# Design review: the helix 1 and helix 3 face of a minibinder

Target: Anti-sigma factor antagonist, from Bacteria: MNPEVKVFQPSNILDSVSTASLSQDIDTALKSGVKQMLIDLQGVTFIDSSGLGGLVSSFKSVRSSGGNISLCSINEQPRMLLEITGIDQVFDIYPSQQEFAQNFAPST

Starting design, a 76-residue minibinder: SDEAEEIRQAVVDFIKKALDGEFKDDEEWKEEYEDLSKRAKKLMKKVGPEERAKLFILLQVLINIYEKLKKEDDNN

Structure prediction before any mutation:
């Protein structure tokens, strides 16, 4: 992965508690100057409506700071939630970290 | 149904406007939120169980997004 990209790998369930924790980690990265972020959802099997709300809030914080944040490796339940709500049209989503890296132009 | 897809798209547009900072004030986005919420609830009364369940999920997500972003604005 390009070292200019911060990768977050939450696991199990994204709900109000775990997205609050993830949001704090994202805010910390923003304060340290990180502008490119990727949330790898490979280990996440379930997202509830409160967790999705928290993700949207984190996206707003990153975009408001001039950064970019994307998702990858979405499992079946999270994918269905995003499709039912249409929020898959809001997020940049990649099949894997490798696919994300191919679309991120490296500085060489 | 066509009506459910229209509400879903309207919710997507609402979220995009909120992320881009396109609402002029709290009253405007509250009015849009309440309109979308009302439209979703009204349609839920007219559709079958499967579509109603999807609209309920959409409504719960809309509520959570509105409340989360409302709190952020209050802190600014």
């Amino acid at each position: 992965m390009n070292p200019e990209v911060k990768v977050f790998q939450p696991s199990n369930i994204l709900d109000s508690v775990s997205t609050a924790s993830l949001s704090q980690d994202i805010d910390t990265a923003l304060k340290s100057g990180v502008k490119q972020m990727l949330i790898d959802l490979q280990g996440v099997t379930f997202i509830d409506s409160s967790g999705l709300g928290g993700l949207v809030s984190s996206f707003k914080s990153v975009r408001s700071s001039g950064g970019n944040i994307s998702l990858c490796s979405i499992n079946e339940q999270p994918r269905m939630l995003l499709e039912i709500t249409g929020i898959d049209q809001v997020f940049d989503i990649y099949p894997s970290q490798q696919e994300f890296a191919q679309n991120f132009a490296p500085s060489t | 149904s066509d009506e459910a897809e229209e509400i879903r798209q309207a919710v997507v547009d609402f979220i995009k406007k909120a992320l881009d900072g396109e609402f002029k004030d709290d009253e405007e986005w509250k009015e849009e939120y309440e309109d979308l919420s009302k439209r979703a609830k009204k349609l839920m009364k007219k559709v079958g169980p499967e579509e109603r369940a999807k609209l309920f999920i959409l409504l719960q997500v809309l509520i959570n997004i509105y409340e989360k972003l409302k709190k952020e604005d209050d802190n600014n």

No binding was measured for anything described here; the structures and the outcomes alike are computed predictions.

## N64 and K68 on helix 3, V12 on helix 1

In our computational screen, the first candidate, N64→G with K68→R, was predicted to weaken binding relative to the starting design. Both residues sit on binder helix 3. N64 had hydrogen-bonded to target S49 and lain against S49 and S50; G64 had no side chain to do either and only grazed S49 and G53. R68 kept K68's contact with target G53 and added G54. The lost N64 contacts may explain the result, but the pair cannot be separated. The starting design stayed the best design so far.

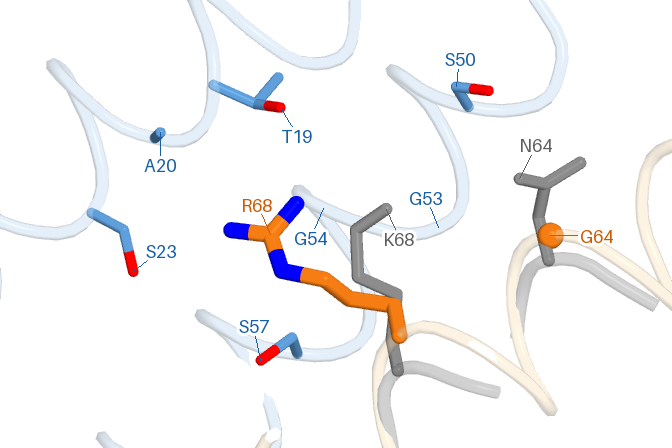
Close-up of K68→R and N64→G, with the old side chains gray, the new ones orange and target residues including S50, G53 and G54 blue. Throughout, dashed lines are the polar contacts of just the one model drawn; the text goes by what most predictions agree on, which may be fewer bonds.

Within the binder, the paired V12→I and K54→S change was predicted to decrease its affinity for the target. V12, on helix 1, rested on target G86 and Q89, and I12 did the same with a slightly larger side chain. K54, on helix 3, had lain along target I84; the much shorter S54 hardly reached it. That lost reach is a plausible cause, though neither mutation was modelled alone. A new salt bridge from binder D20 to target R63 did not make up the difference. The starting design was kept.

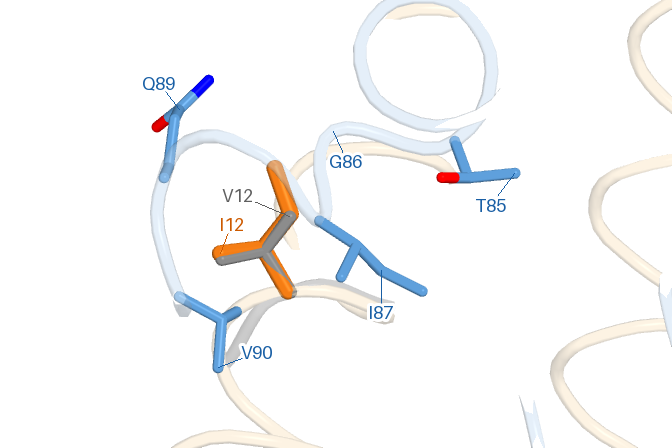
Close-up of V12→I beside target G86 and Q89.

## I65 and its neighbors on helix 3

The binder was next changed by I65→T and L69→H, again from the starting design. What followed for predicted binding was a large impairment. I65 had pressed against target V56, and L69 against S57 and K60. T65 made only slight contact with G53 and V56, while H69 held K60 through packing and a hydrogen bond but lost S57. Nearby, binder I57, V61 and N64 each lost a packing contact. The likely reason is the loss of nonpolar bulk, with the two mutations' shares unknown. Neither was carried forward.

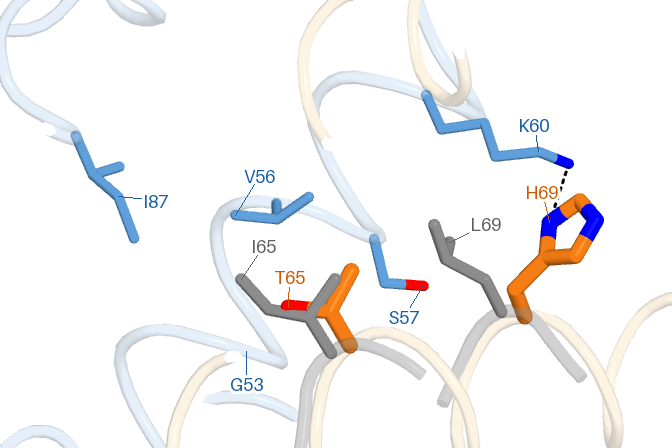
Close-up of L69→H and I65→T near target V56, S57 and K60.

The binder was then altered by R8→H and I65→D. Its predicted grip on the target was thereby loosened, and by a wide margin. On helix 1, H8 kept R8's hydrogen bond to the backbone of target I84, added one to the backbone of T85, and gave up its packing on G86. On helix 3, D65 left V56 and merely brushed S57, and binder V61 lost its contacts with S49 and T85. An acidic group in place of a nonpolar one beside V56 is the likelier fault, but the pairing leaves that unproven. The starting design remained the best design so far.

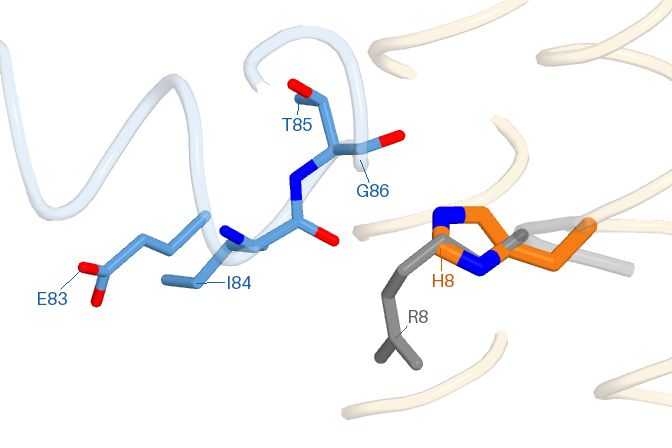
Close-up of R8→H beside target I84, T85 and G86.

In our computational screen, I65→A, made alone, was predicted to weaken binding. Here the effect belongs to position 65 without ambiguity. Alanine is nonpolar like isoleucine but much smaller, and A65 only skimmed target G53 and V56. Other contacts slipped too: binder I15 lost I87, L69 lost S57, and E72 lost its hydrogen bond to S57. The inference is that this spot needs bulk as well as a nonpolar character. I65 was retained.

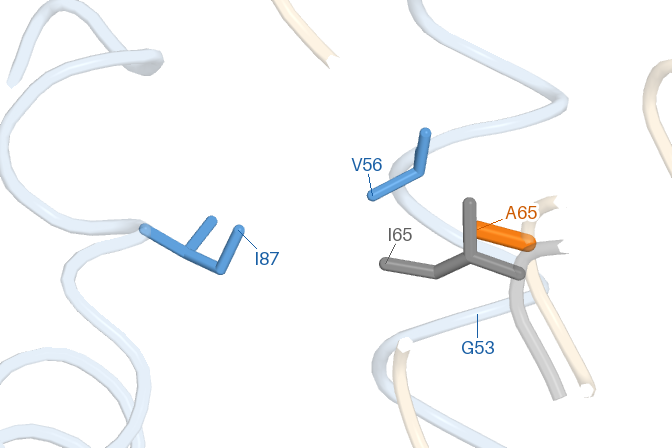
Close-up of I65→A near target G53, V56 and I87.

## N64 again, V12 with L69, and the outer helix

Within the binder, the I63→T and N64→A change was predicted not to alter its affinity for the target appreciably. I63, on helix 3, had no steady contact with the target before or after the change. A64 lost N64's hydrogen bond to target S49 and kept only faint contact with S49, S50 and G53, while binder K68 gained packing on S57. The N64 hydrogen bond therefore looked expendable in this setting. With no predicted gain, the starting design was kept.

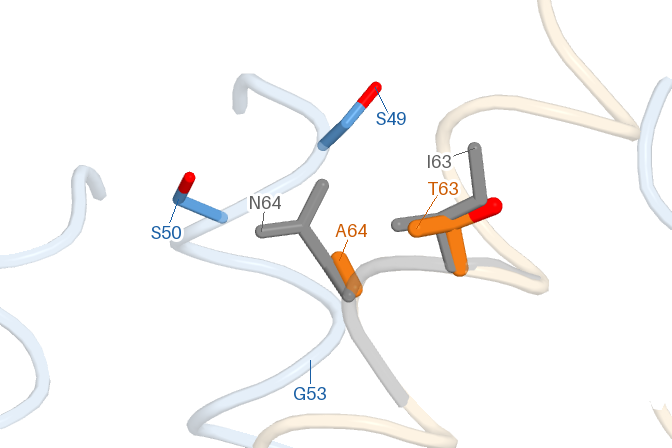
Close-up of N64→A and I63→T near target S49, S50 and G53.

The binder was changed by V12→F and L69→P. What followed for predicted binding was a severe impairment. F12, on helix 1, still covered target G86 and Q89 and also reached V90. P69, on helix 3, lost all steady contact with S57 and K60. Farther off, R8 and Q9 lost their hydrogen bonds to the I84 backbone and to Q89. Proline fits poorly within a helix, which probably did much of the harm, although F12 cannot be cleared. Neither mutation was carried forward.

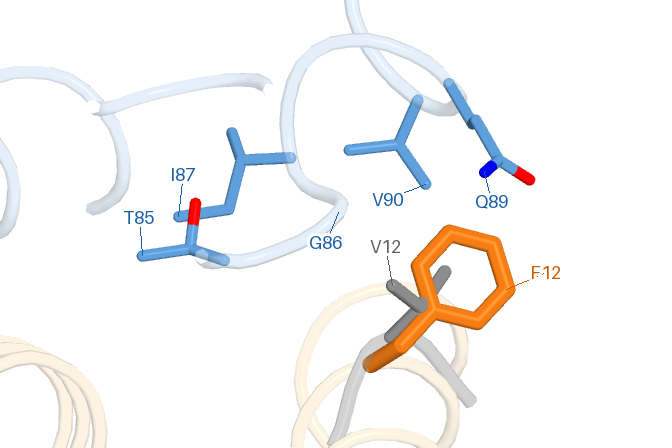
Close-up of V12→F among target G86, Q89 and V90.

The binder was altered by E32→V alone. Its predicted grip on the target was thereby kept much as it was. E32 sits on helix 2, which lies away from the interface, and neither the acid nor the valine had steady contact with the target. Swapping a charged residue for a nonpolar one there had nothing on the target to disturb directly. The starting design stayed in place.

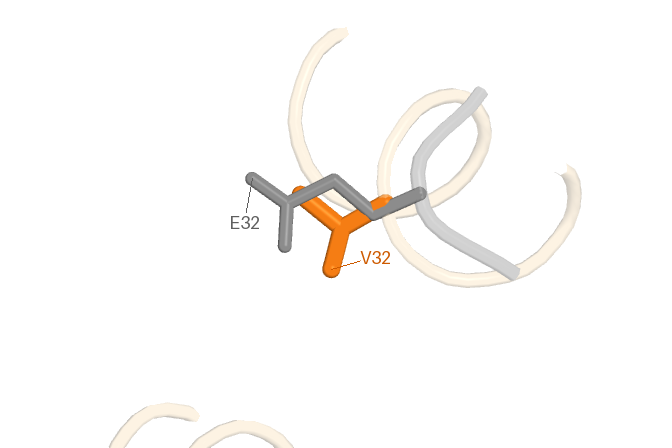
Close-up of E32→V, with no target residue close enough to be drawn.

## L19 and L58, then positions 64, 18 and 65

In our computational screen, L19→F with L58→M was predicted to weaken binding. L19, on helix 1, had rested on target F59 and K60; F19 kept K60, lost F59, and picked up V56, R63 and V90. L58, on helix 3, had touched T85, and M58 touched both T85 and I84. The contact list grew while the prediction worsened, so the contacts do not explain this result. Both leucines were kept.

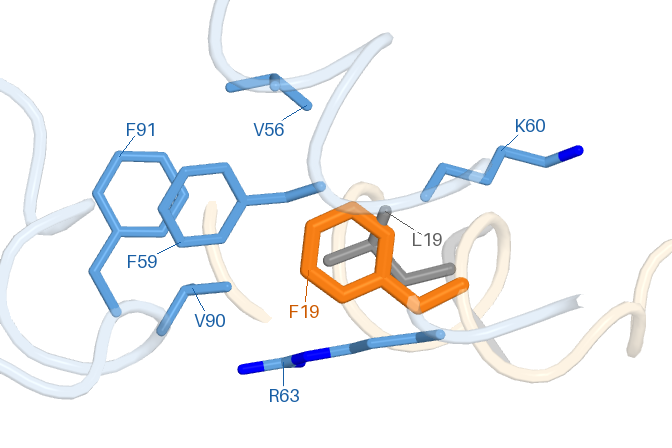
Close-up of L19→F among target V56, F59, K60, R63 and V90.

Within the binder, the N64→A change, this time made alone, was predicted to leave its affinity for the target about the same. A64 kept packing on target S49 but lost the hydrogen bond to it and the contact with S50. Binder K68 again gained packing on S57. This isolated the point: at position 64, a small nonpolar side chain was predicted to serve about as well as the polar asparagine. The starting design was still the best design so far.

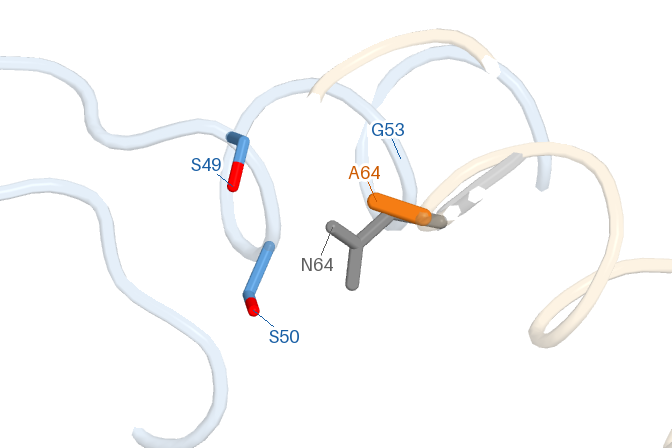
Close-up of N64→A near target S49, S50 and G53.

The binder was changed by A18→E and I65→H. What followed for predicted binding was impairment. On helix 1, E18 formed a salt bridge with target K60, which A18 had only approached. On helix 3, H65 lay against G53, V56 and S57 and hydrogen-bonded to S57, more contacts than I65 had made. Even so, binder I57 lost I84 and V61 lost T85. A polar ring may be a poor substitute for isoleucine beside V56, but E18 shares the uncertainty. Neither mutation was kept.

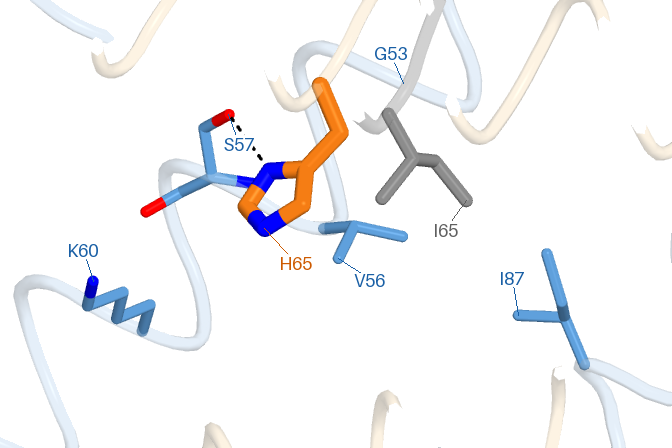
Close-up of I65→H near target G53, V56 and S57.

## E72 at the end of helix 3, I15 on helix 1

The binder was altered by S37→A and E72→Y. Its predicted grip on the target was thereby tightened. S37, on helix 2, made no steady contact with the target in either form. On helix 3, E72 had hydrogen-bonded to target S57; Y72 instead lay against K60 and S61 and hydrogen-bonded to S64. The backbone of binder A18 also gained a hydrogen bond to K60. The broad aromatic surface of Y72 is the probable source of the gain, though S37→A was never tested apart from it. Both mutations were carried forward in the new best design so far.

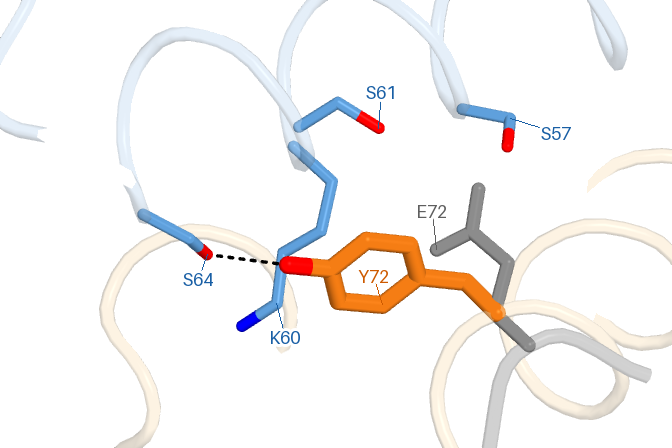
Close-up of E72→Y near target S57, K60, S61 and S64.

In our computational screen, I15→V, made alone on that new design, was predicted to strengthen binding. The residue sits on helix 1 against target I87 and V90, and V15 touched the same two residues with a slightly smaller nonpolar side chain. The only recorded loss was packing between binder K68 and target G54. Nothing in these contacts accounts for the improvement, so its cause stays open. V15 joined A37 and Y72 in the best design so far.

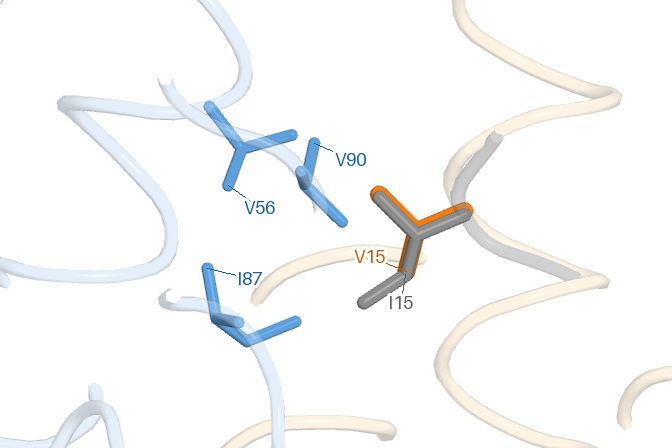
Close-up of I15→V beside target I87 and V90.

## K30, the G21 loop and the R8 end of helix 1

Within the binder, the K30→E change was predicted to leave its affinity for the target essentially unaltered. K30, on helix 2, had no steady contact with the target, and neither did E30, despite the reversed charge. Elsewhere, binder D20 gained a salt bridge with target R63 while V15 lost its contact with I87. These shifts came with no clear net effect. The mutation was not carried forward.

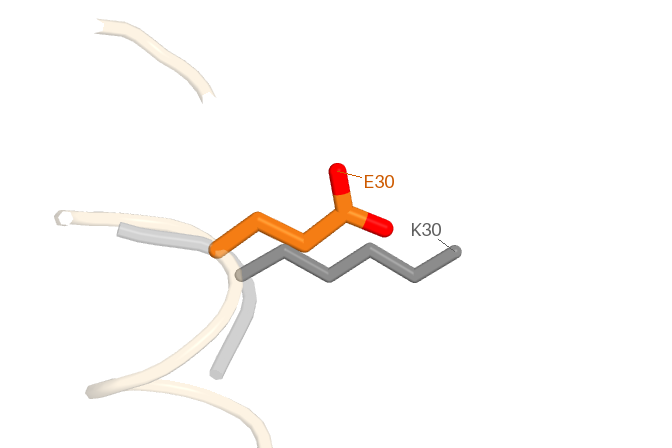
Close-up of K30→E, with no target residue close enough to be drawn.

The binder was changed by G21→D and D26→P. What followed for predicted binding was no clear net effect. In the loop after helix 1, G21 had scarcely met target K60, whereas D21 formed a salt bridge with it, as opposite charges would allow. D26, on helix 2, touched nothing on the target before or after becoming proline. The added salt bridge brought no predicted gain, although a cost from P26 could have hidden one. The best design so far was unchanged.

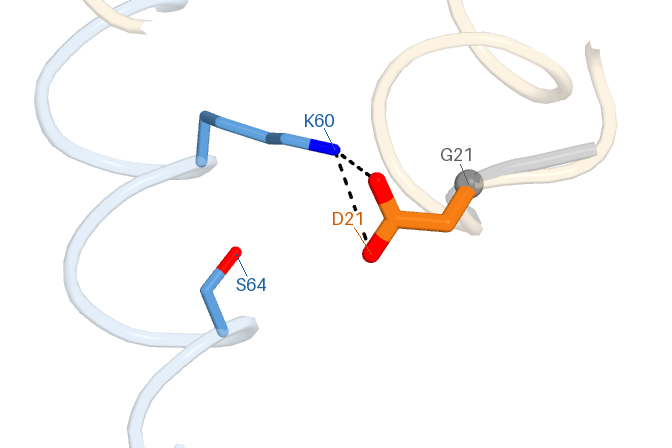
Close-up of G21→D near target K60 and S64.

The binder was altered by R8→K and N64→A. Its predicted grip on the target was thereby kept about as it was. K8, on helix 1, stayed on target T85 and G86, added I84, and hydrogen-bonded to the backbone of E83. A64, on helix 3, held S49 but not S50. Other hydrogen bonds disappeared, from binder Q9 to Q89 and from K68 to S50, as did L19's contact with F59. Gains and losses may have offset each other. Neither mutation was kept.

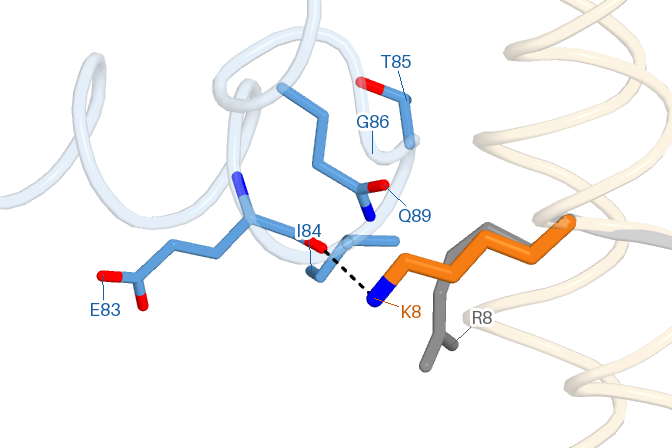
Close-up of R8→K near target E83, I84, T85 and G86.

## The final interface

The overall best design carries S37→A, E72→Y and I15→V, and is predicted to bind better than the starting design: SDEAEEIRQAVVDFVKKALDGEFKDDEEWKEEYEDLAKRAKKLMKKVGPEERAKLFILLQVLINIYEKLKKYDDNN

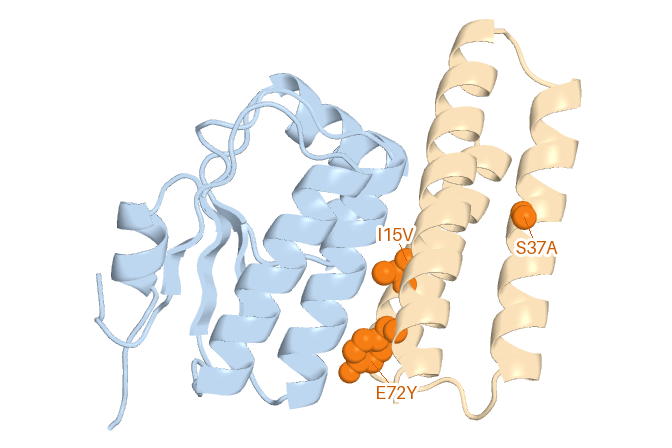
The whole final complex, with the target pale blue, the binder pale orange, and the side chains that differ from the start shown as orange spheres.

## What this target wants from a binder

The predictions favor two helices, 1 and 3, laid across the target's helical surface from S49 to R63 and the stretch from I84 to V90. Position 65 has the firmest evidence: it wants a bulky nonpolar side chain against V56. Alanine alone was predicted to be worse, and threonine, aspartate and histidine all appeared in weakened pairs.

Position 15 favors valine over isoleucine against I87 and V90, for reasons the contacts do not show. Position 72 appears to favor an aromatic residue that can cover K60 and S61, with the caveat that S37→A came along. The hydrogen bond from Y72 to S64 was not a steady contact in the final model, so packing is the safer feature to preserve.

Position 64 tolerates alanine; glycine was tried only in a weakened pair. Position 8 seems to accept lysine in place of arginine. Keeping V12, L19, K54, L58 and L69 is the cautious choice, since their replacements were tested only in pairs that were predicted to do worse.

The predictions advise against polar, charged or undersized residues at 65, and against proline within helix 3. They also caution against counting contacts: extra salt bridges to K60 or R63 never coincided with a predicted gain. Changes at positions 30 and 32, on the outer helix, had little predicted effect on binding.